Scientist: The target is endonuclease III from Priestia, with this sequence: MSNVYKLTEKLLSYNEEASNRLKVVKAKEQSADFYEEVKPYAETFFSLLDEWEKAVRKWILETKPKYVHFTQVDAATENLHNVILQSFHKDTRAKQFSKMYISNKYFLESILAEKEKGA

The starting design is an 84-residue minibinder: SEVTPEELARVEELVAEARKLRRKIKAIVRSPEPDPAAMQEVEDLLPQVMDALESNDAYFRDQLKLFDPETRAKLKAELDAVDQ

Backbone model:
């Protein structure tokens, strides 16, 4: 059984946390410290993202979903990476961040929607 | 809307630079003692590349085409609302 849905739910949570974090960082007008905050958080996130990418690629090959493609996985990997890292910086441009955050959310939710169709 | 060859080439260039930076950042995060020069390079370049990529309308139009029609319409509407 594929655990892609559980991993996808975890990434949705990271994406939501990033949106909330940016609001806090901007309200404080203070970027997060790299060694104290960013590095340990990012280490955990990168391991999750690597695991998810492998799981979702295998899931696509096995189930052949009509509207979930490898090129979307490539884009989401980059967009999630960027959303997480940019969320720690007070100077991140909120409009541009929001576009990536929204795109990530829709794609991850589209994977979860396949669980409902398969179930 | 059509993505012109020039717009697509620019998007591909920006995506390639973003992937290269992603690899550098992963190496820094996983290093016990990150190189300060590499950290500075990422700090200088990442906002510029990401700002250019995020502002490129062709990038978002190219992503939309892969979603089912209902999701595509909803996503486009939300992205347009952000631009307002």
């Amino acid at each position: 059984m594929s655990n892609v849905y559980k991993l996808t739910e975890k990434l949705l949570s990271y994406n939501e946390e990033a949106s909330n974090r940016l609001k806090v960082v901007k309200a404080k007008e203070q970027s997060a410290d790299f060694y104290e905050e960013v590095k340990p958080y990012a280490e955990t996130f990168f391991s999750l993202l690597d695991e998810w990418e492998k799981a979702v690629r295998k899931w696509i090959l096995e189930t052949k979903p009509k509207y979930v493609h490898f090129t979307q996985v490539d884009a989401a990997t980059e967009n999630l990476h960027n959303v997480i890292l940019q969320s720690f910086h007070k100077d991140t441009r909120a409009k541009q961040f929001s576009k990536m955050y929204i795109s990530n959310k829709y794609f991850l939710e589209s994977i979860l929607a396949e669980k409902e169709k398969g179930a | 809307s059509e993505v012109t060859p020039e717009e697509l080439a620019r998007v591909e260039e920006l995506v390639a630079e973003a992937r290269k930076l992603r690899r550098k950042i992963k190496a820094i995060v996983r290093s016990p003692e990150p190189d300060p020069a590499a950290m500075q390079e990422v700090e200088d370049l990442l906002p510029q590349v990401m700002d250019a990529l995020e502002s490129n309308d062709a990038y978002f139009r190219d992503q939309l085409k892969l979603f089912d029609p209902e999701t595509r319409a909803k996503l486009k509407a939300e992205l347009d609302a952000v631009d307002q």

Where does it sit?

Colleague: It lies across several target helices and their loops. The target offers aromatic side chains such as Phe34, Tyr35, Phe46, Tyr106 and Phe107, alongside charged ones such as Asp50, Glu78, Arg93 and Lys99. All structures and outcomes here are computed predictions of the interface, with no experiments behind them.

Scientist: The first change is I28N, in the binder's first helix, where Ile28 rests against the target's Phe34. Should I worry that it wrecks binding?

Colleague: Yes, binding is predicted to worsen. Asn28 leaves Phe34 and only grazes the target's Lys39, whose backbone hydrogen bond with binder Ser31 disappears. A polar amide is probably a poor substitute for a hydrocarbon beside an aromatic ring. The start remains the best design so far.

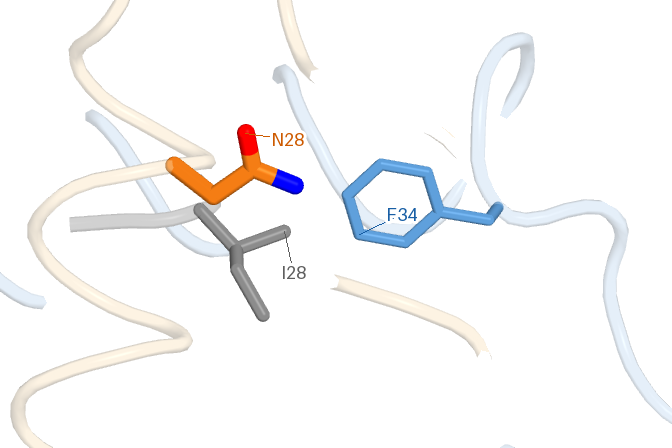
I28N beside target Phe34, with the old side chain gray, the new one orange and target residues blue. In every panel, a dashed line is a polar contact in that particular model; a bond that most other predictions lack is treated as absent in the text.

Scientist: Take L66I with K74G. Leu66, in the binder's third helix, touches target His69 and Gln72, while Lys74, in the fourth, lies against target Tyr106. Is this a worse binder than the best design so far?

Colleague: Yes, it is predicted to bind worse and is dropped. Ile66 keeps the same partners, but Gly74 hardly reaches Tyr106, and binder Pro69 loses target Tyr67. Glycine may cost both packing and helix stability, though neither change is tested alone.

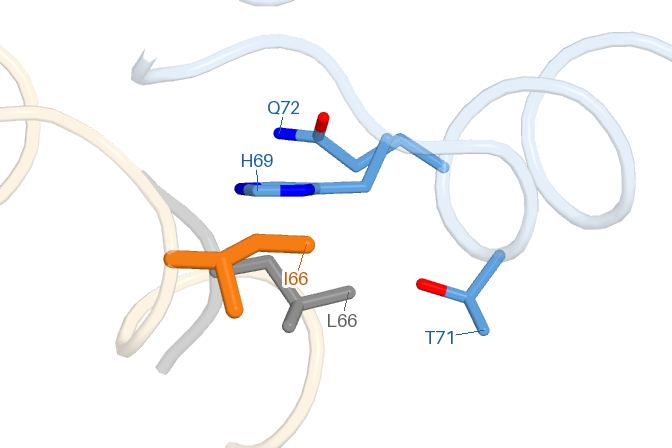
L66I with target His69, Thr71 and Gln72.

Scientist: Would S55E with L66D strengthen the grip? Ser55, in the binder's second helix, just brushes target Gln96, and Leu66 again starts against His69 and Gln72.

Colleague: No, predicted binding stays roughly where it was, so neither is kept. Glu55 has no steady partner. Asp66 retains leucine's contacts and hydrogen-bonds to target Thr71, while binder Gln63 bonds to target Asn79. This polar patch seems not to require a hydrophobic side chain.

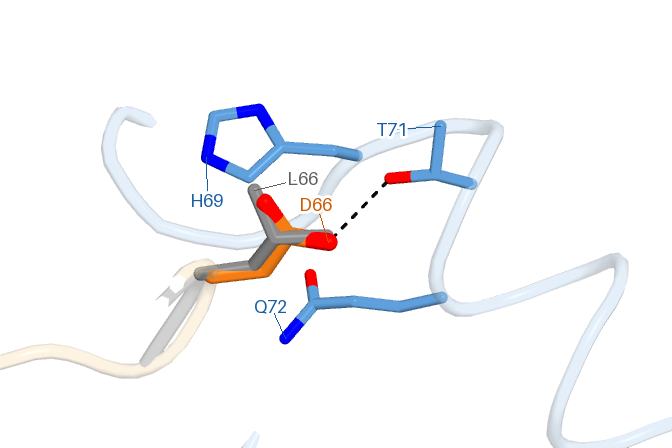
L66D with target His69, Thr71 and Gln72.

Scientist: Predict the consequence of R19Y with V82H for target engagement. Arg19, in the first helix, skims target Asp74 and Glu78. Val82, in the fourth, meets target Lys95, Ser98 and Lys99.

Colleague: Weaker engagement is expected, and the pair is set aside. Tyr19 only grazes Glu78. His82 trades Ser98 for target Ile102 and makes a backbone hydrogen bond with Lys95. These contacts don't explain the decline or show which change causes it.

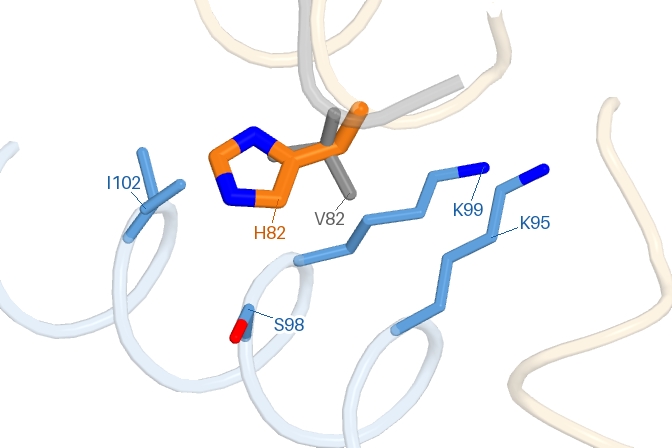
V82H with target Lys95, Ser98, Lys99 and Ile102.

Scientist: What happens if we go with M39G and F67M? Met39, in the second helix, contacts target Phe34 and Tyr35. Phe67, in a binder loop, contacts target Tyr106 and Phe107.

Colleague: Predicted binding improves, making this the best design so far. Gly39 scarcely meets Phe34, and Met67 only brushes target Ser110. However, binder Ala38 now rests on Phe34, Asp35 makes a backbone hydrogen bond with Tyr35, and Arg19 forms a salt bridge with target Glu78. Removing bulk at 39 may let the binder settle against the target's aromatic loop, but this variant can't separate the two changes.

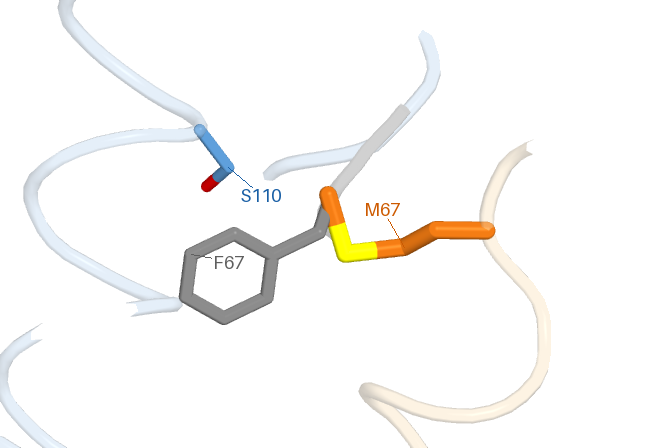
F67M near target Ser110, with the old binder laid onto the new pose.

Scientist: From that design, G39F replaces the glycine that just skims target Phe34. Should I be worried about binding?

Colleague: Yes, it is predicted to be far worse, so glycine stays. Phe39 does reach Phe34, but binder Ala38 loses that ring, and Asp35 loses its bond to target Tyr35. The large side chain probably props the surfaces apart, gaining its own contact at its neighbours' expense.

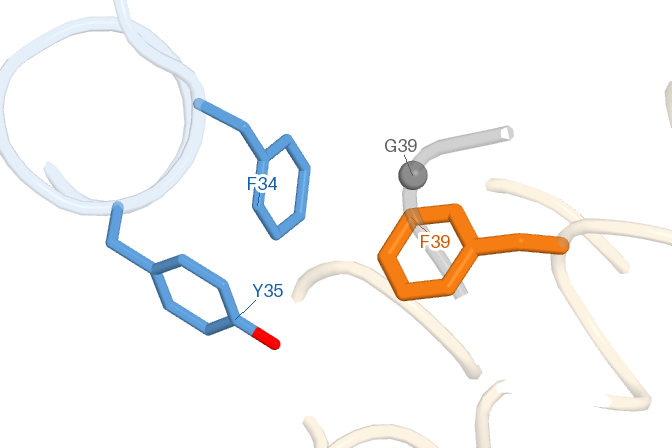
G39F with target Phe34 and Tyr35, the old binder superimposed on the new pose.

Scientist: Next door, binder Ala38 sits against target Phe34 and Tyr35. Is the binder worse after A38V than the best design so far?

Colleague: Yes, modelled binding is far worse, and alanine stays. Val38 has no lasting target contact, and binder Ile25 and Glu43 lose target His81 and His89, respectively. Valine branches right beside the backbone, which may suit neither the helix nor this close approach.

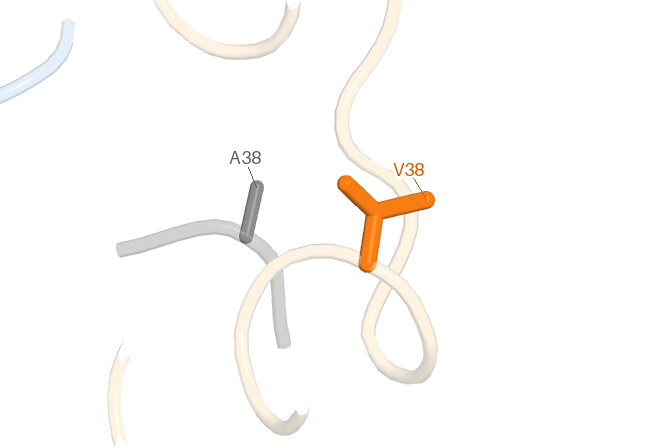
A38V with the old binder laid onto the new pose and no target residue near enough to draw.

Scientist: Pro47, in the binder's second helix, has a backbone hydrogen bond with target Arg93. Would P47F strengthen the grip?

Colleague: Yes, it is predicted to strengthen binding and joins the best design so far. Phe47 lies against target Asp91 and Thr92, and binder Tyr59 gains a hydrogen bond to target Asn79. The benefit could come from the ring or from removing proline, which lacks the backbone amide hydrogen a helix uses.

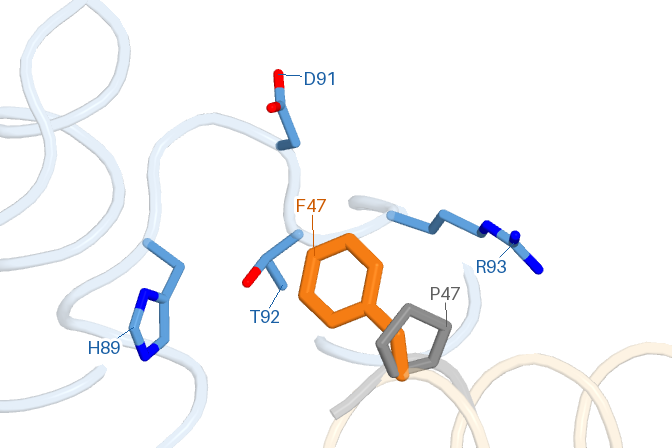
P47F with target His89, Asp91, Thr92 and Arg93.

Scientist: What do you predict for engagement with A18E and L46Y? Ala18, in the first helix, touches target Glu78. Leu46, in the second, touches target Leu85 and Gln86, with a backbone hydrogen bond to the latter.

Colleague: The prediction is weaker engagement, so both are dropped. Glu18 hydrogen-bonds to target Asn82 but puts negative charge beside Glu78. Tyr46 reaches target His89 and Thr92 while giving up Leu85 and the backbone bond. Repulsion, lost hydrophobic packing or both could be responsible.

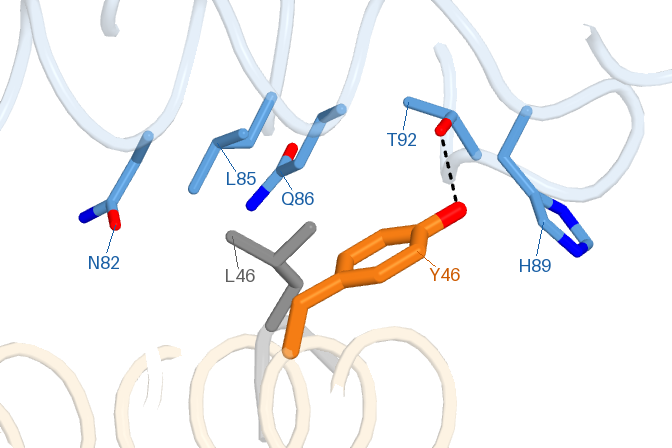
L46Y with target Asn82, Leu85, Gln86, His89 and Thr92.

Scientist: What happens with L75F and D83R, both in the fourth helix? Leu75 contacts target Ile102, Ser103 and Tyr106, and Asp83 forms a salt bridge with target Lys99.

Colleague: Nothing really; computed binding is roughly unchanged, and neither is kept. Phe75 has leucine's partners, while Arg83 has no stable one. A new salt bridge between the binder's Glu78 and the target's Lys105 may help offset the lost one.

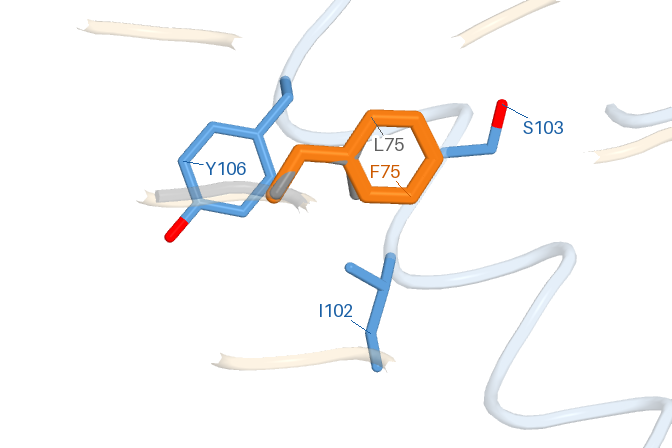
L75F with target Ile102, Ser103 and Tyr106.

Scientist: I'm worried A38L with L79H might wreck binding. Ala38 touches target Phe34 and Tyr35, and Leu79, in the fourth helix, touches target Lys99. Should I be?

Colleague: No, the pair is predicted to leave binding alone, and isn't carried forward. Leu38 only skims the rings, while His79 hydrogen-bonds to the target's Lys99 backbone and Ser103. The effects may cancel, or leucine, which branches farther out, may be easier to accommodate than valine.

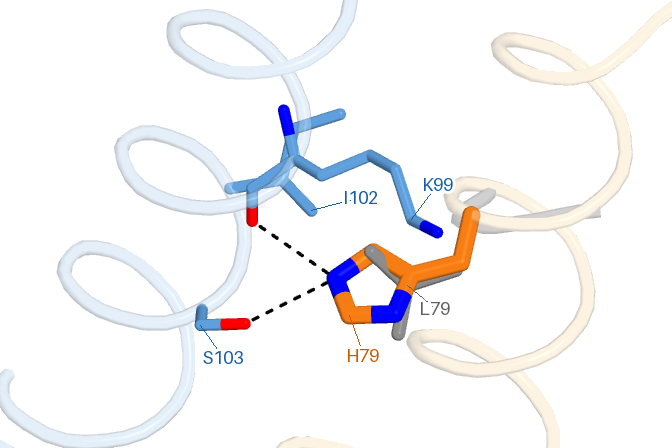
L79H with target Lys99, Ile102 and Ser103.

Scientist: Gln63, in the binder's third helix, touches target Ala75 and hydrogen-bonds to target Asn79. Is the Q63F variant worse than the best design so far?

Colleague: No, it is predicted to bind about the same, so glutamine stays. Phe63 spreads over target Gln72, Ala75, Ala76, Ser103 and Phe107 but can't make the hydrogen bond. The wider packing plausibly just repays that loss.

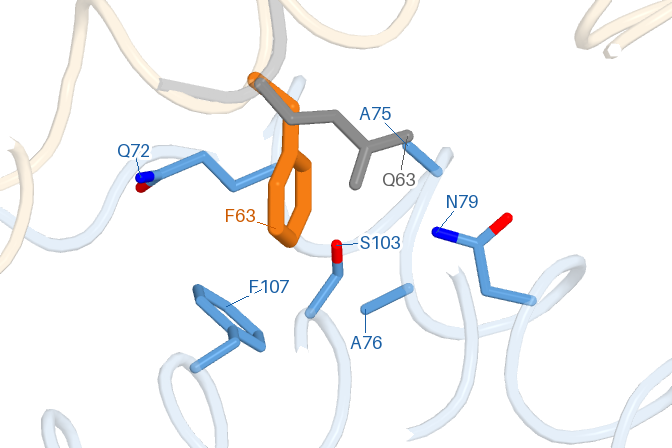
Q63F with target Gln72, Ala75, Ala76, Asn79, Ser103 and Phe107.

Scientist: Would A18M with M67F tighten the grip? Binder Ala18 meets target Glu78, and Met67 by now rests against target Phe107.

Colleague: Yes, modelled binding strengthens, and this becomes the best design so far. Met18 lies along Glu78 without adding charge, the restored Phe67 meets both Tyr106 and Phe107 on the target, and binder Met50 gains target Phe97. Aromatic packing is a plausible contributor, though the credit can't be divided.

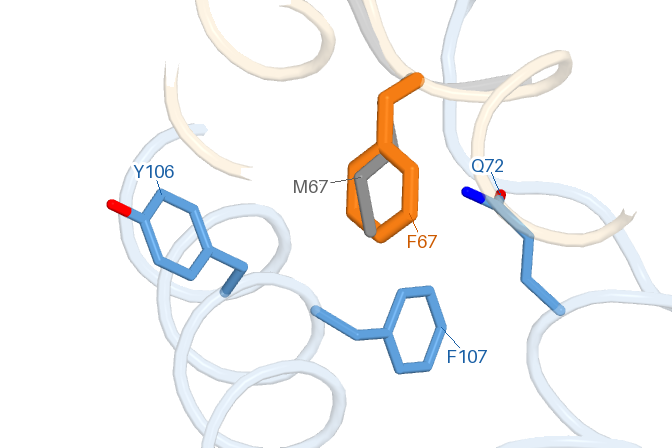
M67F with target Gln72, Tyr106 and Phe107.

Scientist: Predict what F47N does to engagement. Binder Phe47 currently lies on target Asp91 and Thr92.

Colleague: Probably no change, according to the prediction, so Phe47 stays. Asn47 merely brushes target Arg93. Since the ring's contacts appear dispensable, the earlier gain more likely comes from removing proline.

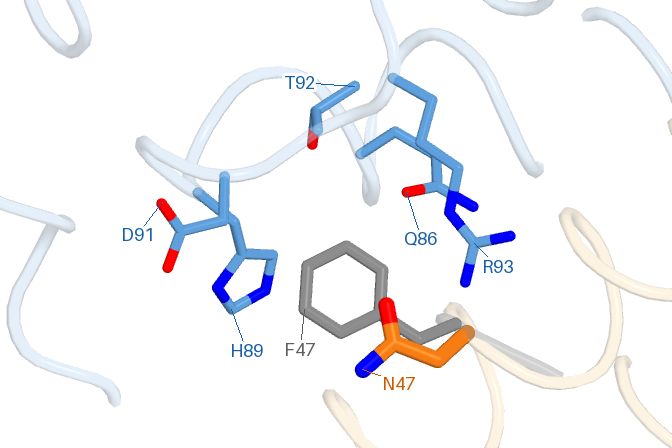
F47N with target Gln86, His89, Asp91, Thr92 and Arg93.

Scientist: What if we go with A38G and L75F? Ala38 contacts target Phe34 and Tyr35, and Leu75 contacts target Ile102 and Tyr106.

Colleague: Predicted binding is roughly unchanged, and neither is adopted. Gly38 hardly reaches the rings, but binder Pro34 picks up Tyr35. Phe75 keeps its partners and adds target Ser103. Those gains may compensate, or alanine's methyl group may matter little.

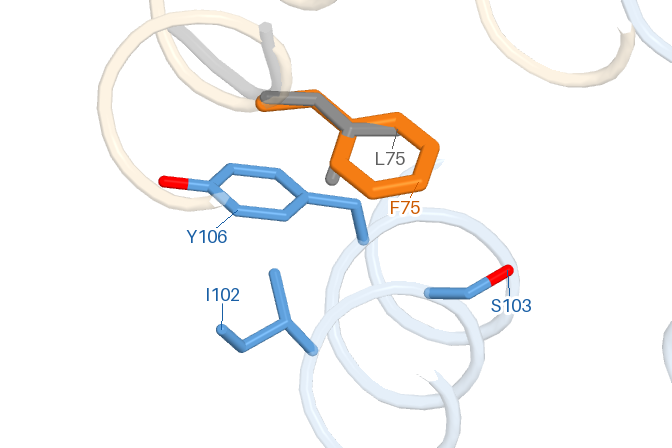
L75F beside target Ile102, Ser103 and Tyr106.

Scientist: Should L46P worry me? Binder Leu46 sits against target Leu85 and Gln86, with its backbone bond to Gln86.

Colleague: Yes, binding is predicted to worsen, so leucine stays. Pro46 keeps Gln86 but loses Leu85, and binder Ala38 comes off target Phe34 and Tyr35. Proline may distort the helix. The tyrosine variant also loses Leu85, suggesting that this contact matters.

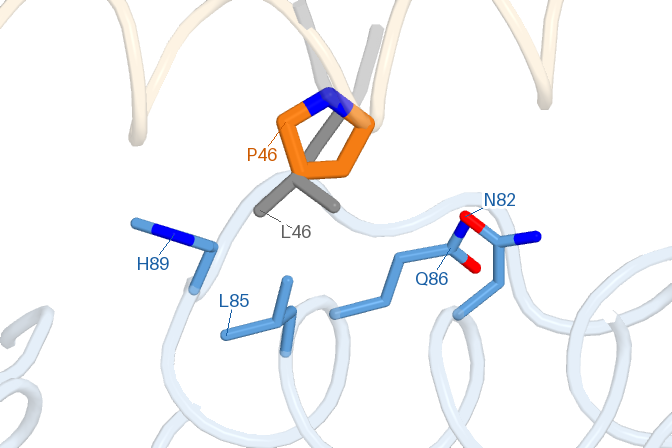
L46P with target Asn82, Leu85, Gln86 and His89.

Scientist: F47S replaces the binder ring touching target Asp91 and Thr92. Is that worse than the best design so far?

Colleague: No, computed binding is about the same, and Phe47 remains. Ser47 hydrogen-bonds to target Arg93. Serine, asparagine and phenylalanine faring alike supports the inference that the absence of proline is what counts.

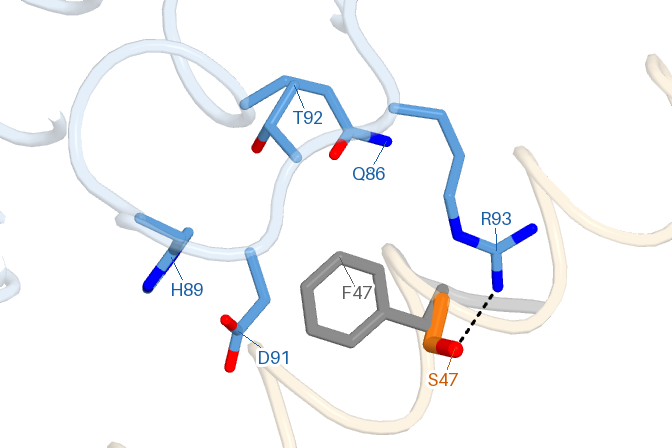
F47S with target Gln86, His89, Asp91, Thr92 and Arg93.

Scientist: Which design is best overall?

Colleague: The one carrying A18M, M39G and P47F, with the original Phe67 back in place. It has a confidently modelled interface and is predicted to bind far better than the start. Its sequence is: SEVTPEELARVEELVAEMRKLRRKIKAIVRSPEPDPAAGQEVEDLLFQVMDALESNDAYFRDQLKLFDPETRAKLKAELDAVDQ

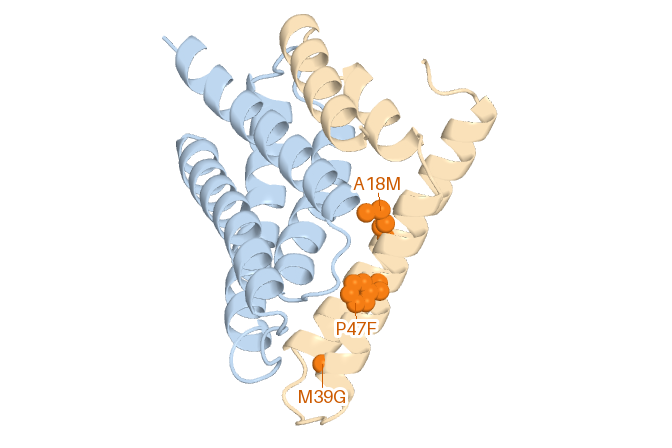
The whole final complex, with the target pale blue, the binder pale orange and side chains that differ from the start as orange spheres.

Scientist: So what does this target want from a binder?

Colleague: The predictions favor a close fit against the target's Phe34 and Tyr35, with glycine at binder position 39, alanine a good fit at 38, and hydrophobic isoleucine at 28. They favor leucine at 46 against target Leu85, while 47 accepts aromatic or small polar side chains. Methionine at 18 and phenylalanine at 67 are favored as a pair, facing target Glu78 and the Tyr106–Phe107 patch, respectively.

The modelled interface also rests on positions never varied. Binder Arg22 pairs with target Glu78, Lys26 and Arg30 with target Asp50, and Asp51 and Glu54 with target Arg93, while Val29 and Met50 supply hydrophobic packing. Binder positions 63, 66 and 75 appear to allow alternatives.

Above all, the predictions argue against a bulky ring at 39 and valine at 38, followed by asparagine at 28 and proline at 46 or 47. Negative charge at 18 and glycine at 74 are also suspect, though each appears only alongside another change.